A methionine sits in a loop of the TfoX N-terminal domain-containing protein from Nitrososphaera sp., with a second methionine beside it and aromatic and basic residues nearby. This patch is the target for an antibody Fv. All the structures and binding effects here are computer predictions, and none comes from a lab experiment.

Target sequence: MEKEQELFASIVKKMSRHKGVKAGRMMSAPGITSGGKVFAFYWKKEMIFRLGKEFDAVAFGLKEWHLLNPFKERPPMAGWFCVPYSESRHWEELARRALKALRASGPSV

Starting antibody: VH: EVQLVESGGGLVQPGGSLRLSCAASGFTLSDYDAHWVRQAPGKGLEWVGALILENYAVYNSNLKSRFTISRDTSKNTVYLQMNSLRAEDTAVYYCAREKSDVESDELAYWGQGTLVTVSS VL: DIQMTQSPSSLSASVGDRVTITCRASESFSDLLSWYQQKPGKAPKLLIYNAKTLHSGVPSRFSGSGSGTDFTLTISSLQPEDFATYYCKQMGLFGATFGQGTKVEIK

Predicted starting complex, target first:
Amino acid sequence: MEKEQELFASIVKKMSRHKGVKAGRMMSAPGITSGGKVFAFYWKKEMIFRLGKEFDAVAFGLKEWHLLNPFKERPPMAGWFCVPYSESRHWEELARRALKALRASGPSV
Amino acid sequence: EVQLVESGGGLVQPGGSLRLSCAASGFTLSDYDAHWVRQAPGKGLEWVGALILENYAVYNSNLKSRFTISRDTSKNTVYLQMNSLRAEDTAVYYCAREKSDVESDELAYWGQGTLVTVSS
Amino acid sequence: DIQMTQSPSSLSASVGDRVTITCRASESFSDLLSWYQQKPGKAPKLLIYNAKTLHSGVPSRFSGSGSGTDFTLTISSLQPEDFATYYCKQMGLFGATFGQGTKVEIK
């Protein structure tokens, strides 16, 4: 297992200690869920976090990041942040923030 | 009990539009990814698309631009809006739910399907 | 765009026969491959996911194998209720693809 995937797996284990949080999937990508809803997942040596469109990546201290953009013909997905392994010292805290953001949004509308 | 019920199928002329509904019961649909799968008469299954990451629609590359997947959380329902319909869009359309965990990410729950016929 | 090719397109077999159906991907993917059974007029039923894991309630005569680009569904001893069409499905990151299907018929 590559070092990026090992770090992701350790974060999943730590996050699973929160009530209702467990390993899951976003399509083919391994992910982390709370109540069945994905708030982070791993793809191509990056983690992708549901942080919300009010999250300020620069103010948080990220030097490298981008919004999730699966299809170039469509706008990037506001509120979904891709964070490369070069910023992986932040992955665990970003996972906690994504969980908090998911729970603060209340029941799914 | 988990149930998915498709509706809104029928006869439509080429170039027309139709909106299919998939009503869920026994679970909260927005907690899962919803998929549309179709099957032309006498033919195989074709994945149409899915609604993932709460509200992000992804599509079979051969069908994109004409179809839109959306949902109404208050009605526990997912929709397939089909525009510019062609004869080859004639099919039974199924709604399906995946099981979003590491043990299964596949379509374990299916509706009964709704028939769309595109004909002059 | 991964293409999934099933072989054979159809086969005839007798009760008790060992049946093997293959599915080949045009390129390697994550081994998130599933198998479905469909009888006329009914929705498909999930048999196997993650290439090799039996779905709850599926008889043990069904098994899956393979990795990379080549995957196999095996029915060790065909039963009357197994005459159906079988499909593989590949799961990608932002899309999915079914094979064209294999019809298993009574000889």

Antibody residues are marked HC (heavy chain) or LC (light chain) and numbered sequentially along each chain; unmarked residues belong to the target. Each candidate is built from, and compared with, the best design so far.

Problem: HC S30 grazes K37, while HC L53 in CDR-H2 nestles against M26, F41, M77 and W80. Might a candidate with HC S30M and HC L53G bind more poorly?

Solution: Yes, much poorer binding is expected, and no reliable complex emerges. Glycine probably leaves that hydrophobic patch uncovered, though the methionine may share the blame.

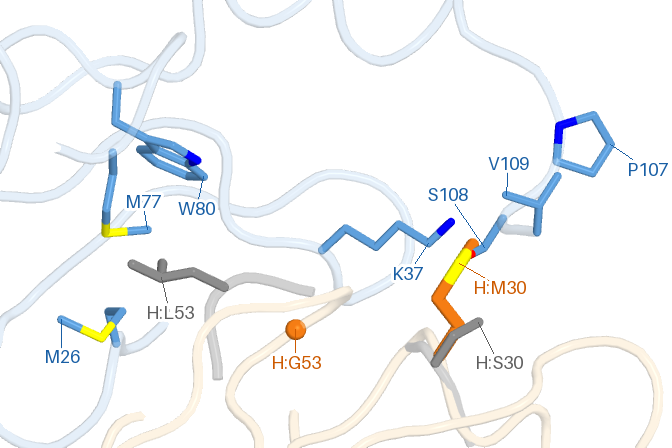
HC L53G and HC S30M, overlaid on the earlier pose near M26, K37, M77 and W80, with old side chains gray, new ones orange and target residues blue. The close-ups each come from a single predicted structure, whose polar contacts are dashed; the text counts only contacts that most of the models share.

Problem: HC Y56 lies against P70, F71, R74 and M77, and HC S100 brushes G24, R25, T33 and G36. Does affinity rise or fall with HC Y56R and HC S100R?

Solution: Predicted affinity falls sharply, with no convincing pose. An aromatic ring is lost, and both arginines may be repelled by the target's own.

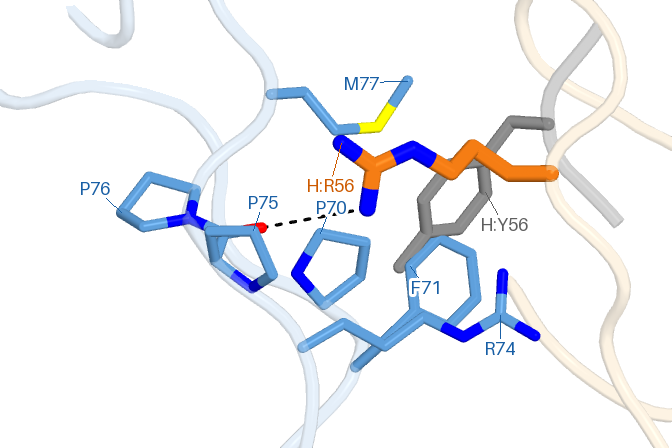
HC Y56R beside P70, F71, R74 and M77.

Problem: Would HC Y56K, at that same tyrosine, disrupt binding when paired with LC L32H, which replaces a leucine touching R25 and S28?

Solution: Yes, severe disruption is predicted, and the antibody's placement is uncertain. Lysine likely makes a poor substitute for a broad ring, but histidine's part is unresolved.

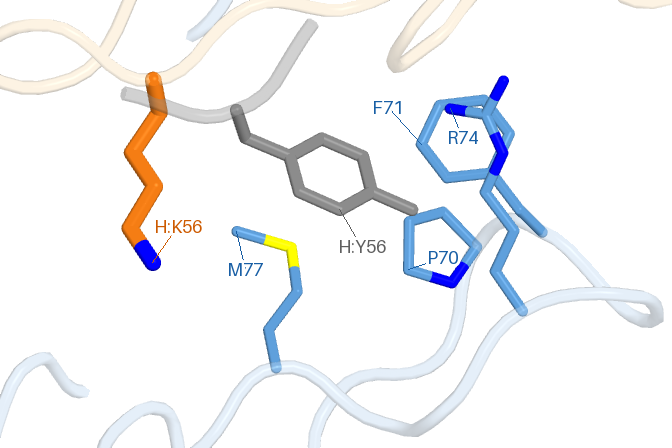
HC Y56K with P70, F71, R74 and M77.

Problem: HC D105 just reaches M27, and LC G92 in CDR-L3 hydrogen-bonds to S28 through its backbone. Statement: HC D105E with LC G92T would impair recognition. True?

Solution: True, modelled recognition is badly impaired, leaving no trustworthy pose. Branched threonine may strain the loop at S28, or the longer glutamate may crowd M27.

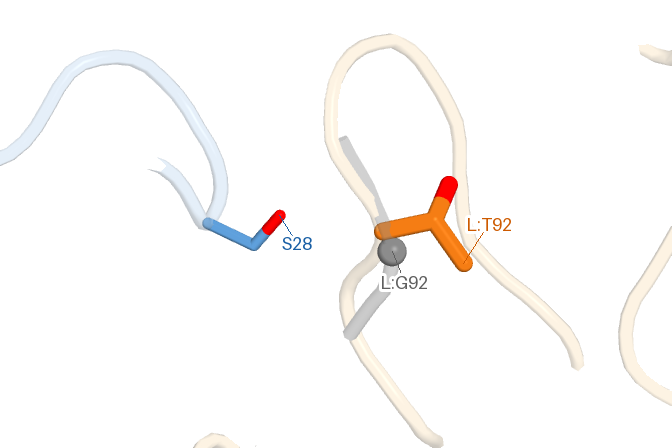
LC G92T next to S28.

Problem: HC E103 in CDR-H3 has no lasting target contact, and LC G95 skims M27. If HC E103R and LC G95T were made, would binding suffer?

Solution: No, predicted binding actually improves, and both mutations are kept. Neither new residue adds a steady contact. Elsewhere, HC V102 gains packing on K22 and LC F94 loses W43, so the contacts offer no clear explanation.

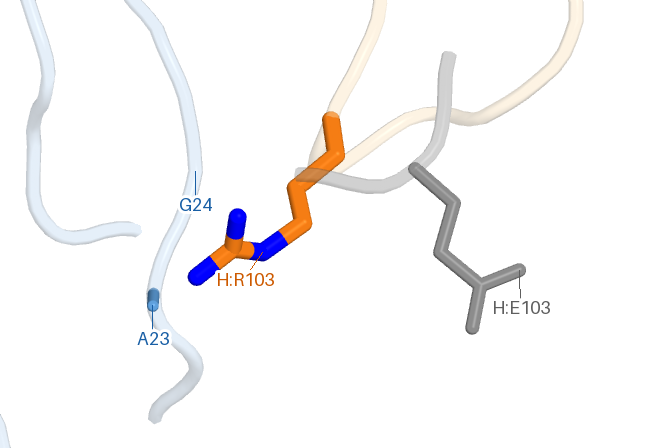
HC E103R near A23 and G24, with the old binder overlaid on the new pose.

Problem: HC V102 now rests on K22 and pairs backbones with R25, while LC F94 meets M26, P70 and F71. Is the effect of HC V102S and LC F94S on affinity positive, negative or null?

Solution: Strongly negative in the prediction, with no dependable complex. Both serines remove nonpolar surface, and the large phenylalanine is plausibly the greater loss.

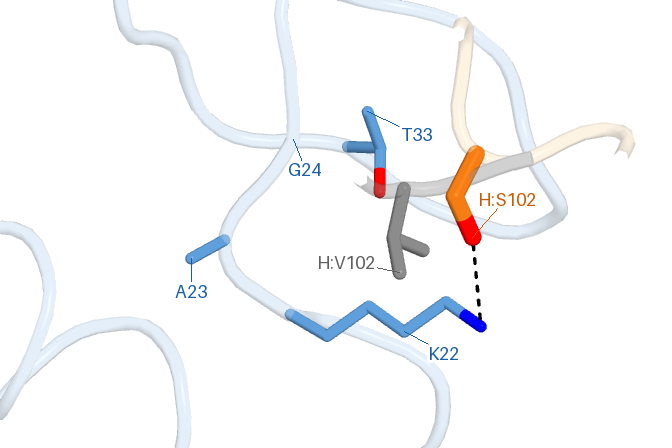
HC V102S near K22, A23, G24 and T33.

Problem: HC Y56 still covers P70, F71, R74 and M77, and LC T95 lightly touches M27. Might a candidate with HC Y56W and LC T95K bind more poorly?

Solution: Yes, far poorer binding is expected, and no pose is credible. Tryptophan may be too bulky for the tyrosine's place, although the added lysine could also hurt.

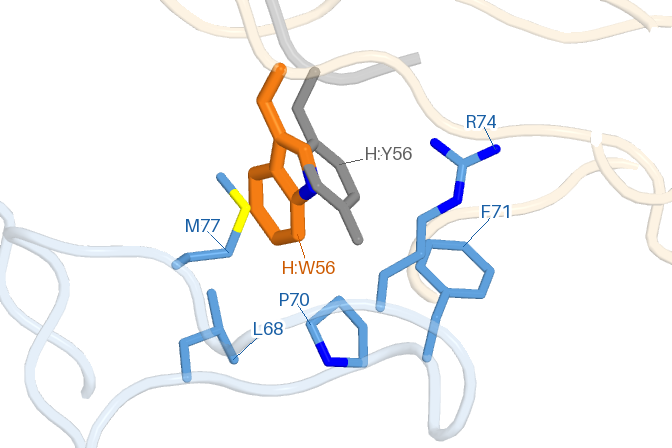
HC Y56W among L68, P70, F71, R74 and M77.

Problem: HC E54 forms a salt bridge with R50, and HC V102 contacts K22 and R25. Is affinity gained or lost with HC E54D and HC V102P?

Solution: It is gained, by prediction, and both mutations carry forward. The shorter aspartate bridges K37 as well as R50, which may explain the gain, though it is not tested alone. The proline only grazes A23 and G24. Meanwhile HC D31 loses its bridge to K37, and HC K64 finds E73.

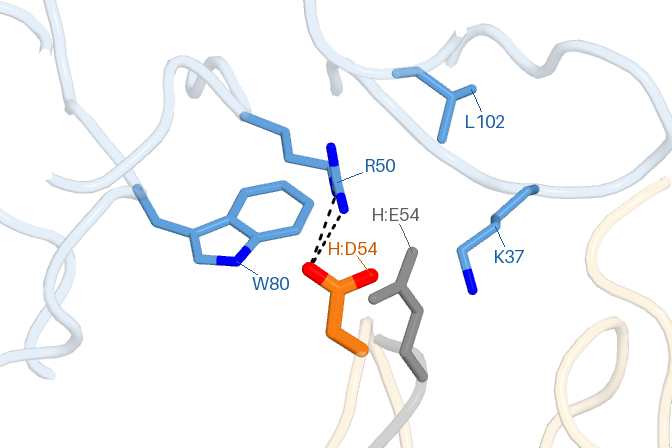
HC E54D with K37, R50 and W80.

Problem: HC D54 holds K37 and R50, and HC Y56 leans on the loop around F71. Would HC D54E with HC Y56W disrupt binding?

Solution: Yes, modelled binding is heavily disrupted. Glutamate keeps only R50. Tryptophan trades F71 and R74 for M26 and L68, and HC A57 loses its backbone hydrogen bond to R74. The larger ring seems to rearrange this edge of the interface.

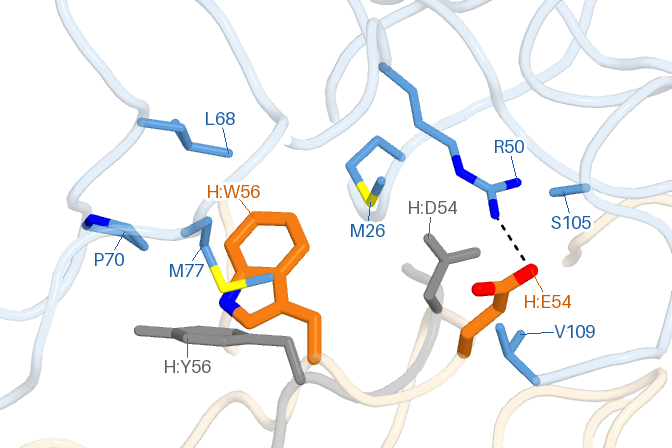
HC Y56W and HC D54E near M26, R50, L68, P70 and M77.

Problem: HC D54 bridges K37 and R50, HC K99 has no stable target contact, and LC L93 touches M26, A29 and W43 while its backbone bonds to S28. Statement: HC D54G, HC K99S and LC L93F would impair recognition. True?

Solution: True, predicted recognition is greatly impaired. The phenylalanine keeps the leucine's contacts and adds F41, but neither the glycine nor the serine engages the target. Losing the salt bridges is the likeliest cause; HC S30 also releases K37, and HC L53 leaves M77.

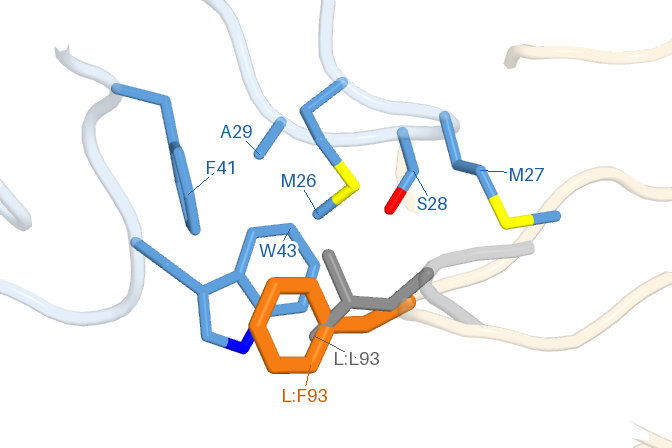
LC L93F beside M26, S28, A29, F41 and W43.

Problem: HC D31 brushes G36, LC L32 touches R25 and S28, and LC M91 lies on M27 and S28. If HC D31N, LC L32T and LC M91I were made, would binding suffer?

Solution: No, binding is expected to improve, and all three are retained. The light-chain replacements keep the same partners, and the asparagine skims G36 and K37. HC D101 gains a salt bridge to K22, while HC R103 pairs backbones with R25 and meets T33. Better seating of CDR-H3 may outweigh the lost contacts of HC K64 with E73 and LC F94 with M26.

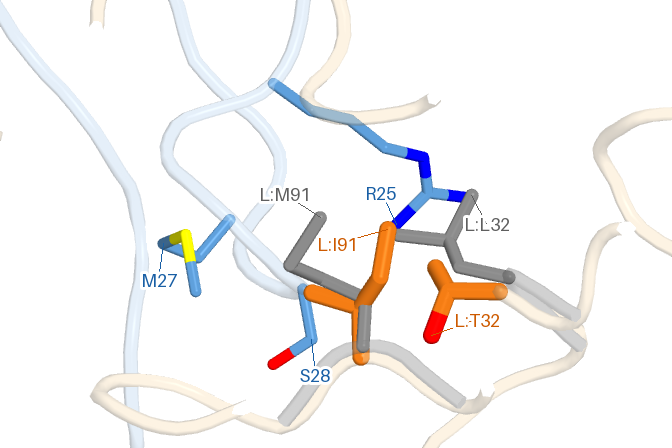
LC L32T and LC M91I against R25, M27 and S28.

Problem: HC L53 covers M26, F41, M77 and W80, HC Y56 lies by F71 and R74, and HC S104 touches R25. What is the effect on affinity of HC L53V, HC Y56F and HC S104A?

Solution: The computed effect is strongly negative, and the antibody shifts. Valine hardly reaches W80, phenylalanine moves onto the leucine's former patch, and alanine meets M27. Bonds from HC S30 and HC D54 to K37, and from HC A57 to R74, disappear. Even conservative swaps can apparently unseat CDR-H2.

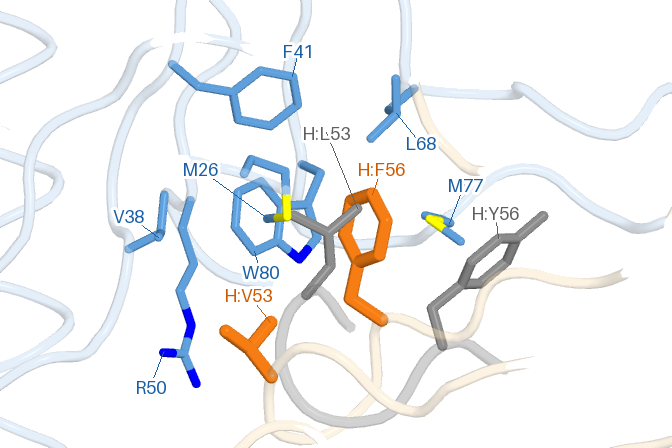
HC Y56F and HC L53V around M26, F41, L68, M77 and W80.

Problem: HC N31 skims G36 and K37, and HC D105 now rests on M27 and hydrogen-bonds to its backbone. Might a candidate with HC N31L and HC D105M bind more poorly?

Solution: Yes, poorer binding is expected. The leucine finds P107, and the methionine still touches M27 but drops the hydrogen bond. HC S30 also loses its bond to K37, suggesting that nonpolar contact does not repay these polar losses.

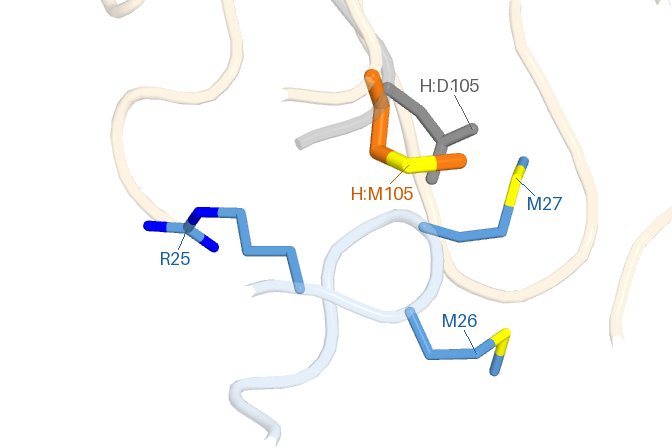
HC D105M beside R25, M26 and M27.

Problem: HC I52 contacts M26 and M27, and LC L93 meets M26, S28, A29 and W43. Does affinity rise or fall with HC I52V and LC L93G?

Solution: Predicted affinity falls. Valine keeps only M27, and glycine keeps only a backbone bond to S28. The neighbouring LC G92 loses its S28 bonds, which may compound the thinner packing.

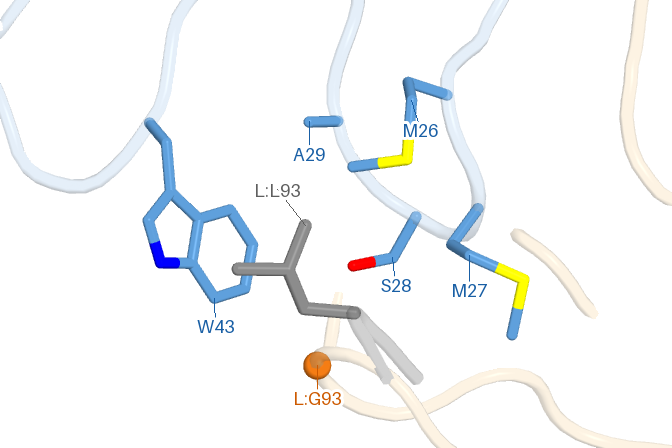
LC L93G near M26, S28, A29 and W43.

Problem: LC G92 hydrogen-bonds to S28, and LC L93 adds packing on M26, A29 and W43. Would LC G92K with LC L93G disrupt binding?

Solution: No, modelled binding looks about the same, so the best design so far stands. The lysine scarcely touches S28, but LC G93 takes over the backbone pairing. LC F94 leaves F71 for M26, M27 and F41, perhaps making up for the missing leucine.

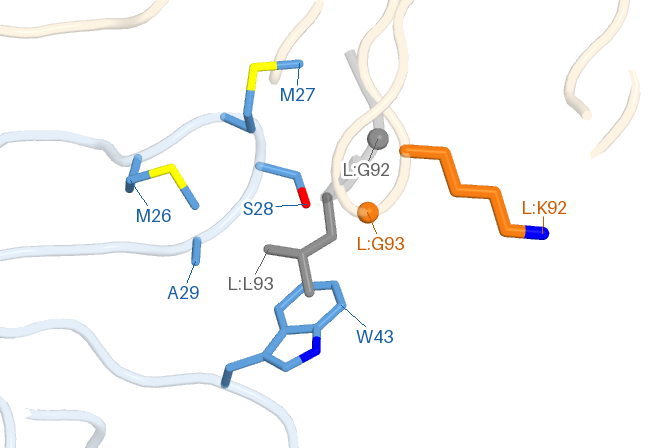
LC L93G and LC G92K near M26, M27, S28, A29 and W43.

Problem: HC D54 bridges K37 and R50, HC D105 bonds to M27, and LC T95 grazes M27. Statement: HC D54N, HC D105M and LC T95D would impair recognition. True?

Solution: True, predicted recognition is severely impaired, with no reliable pose. Neutral asparagine cannot form salt bridges, a likely cost, though the other mutations may contribute.

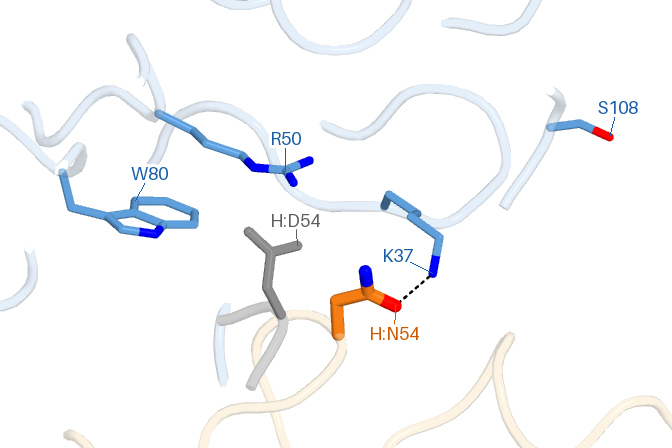
HC D54N near K37, R50 and W80.

The best design overall carries HC D31N, HC E54D, HC V102P, HC E103R, LC L32T, LC M91I and LC G95T. It is predicted to bind far better than the start, with a confidently modelled interface.

Final antibody: VH: EVQLVESGGGLVQPGGSLRLSCAASGFTLSNYDAHWVRQAPGKGLEWVGALILDNYAVYNSNLKSRFTISRDTSKNTVYLQMNSLRAEDTAVYYCAREKSDPRSDELAYWGQGTLVTVSS VL: DIQMTQSPSSLSASVGDRVTITCRASESFSDTLSWYQQKPGKAPKLLIYNAKTLHSGVPSRFSGSGSGTDFTLTISSLQPEDFATYYCKQIGLFTATFGQGTKVEIK

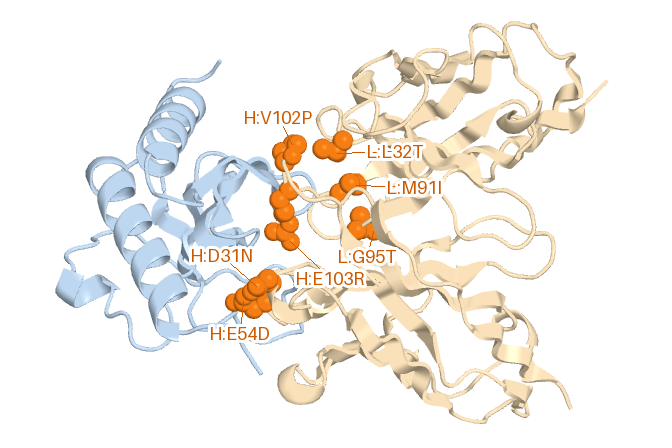
The final complex, with the target pale blue, the antibody pale orange and the changed side chains as orange spheres.

So what does this target want? Every candidate changes several residues, so lessons about single positions are inferences. In CDR-H2, the predictions favor leucine at HC 53 over M26, F41, M77 and W80, aspartate at HC 54 between K37 and R50, and tyrosine at HC 56 against P70, F71, R74 and M77.

Along the stretch from K22 to S28, they favor acidic HC D101 at K22, backbone pairing from HC R103 to R25, and a hydrogen bond from HC D105 to M27, with hydrophobic HC I52 and LC I91 also against M27. CDR-L3 does best with a backbone that pairs with S28, apparently helped by glycine at LC 92 or LC 93, and a large nonpolar side chain at LC 94.

The predictions argue against shrinking HC L53, removing the charge of HC D54, making HC D105 nonpolar, or replacing HC Y56, even with another aromatic residue.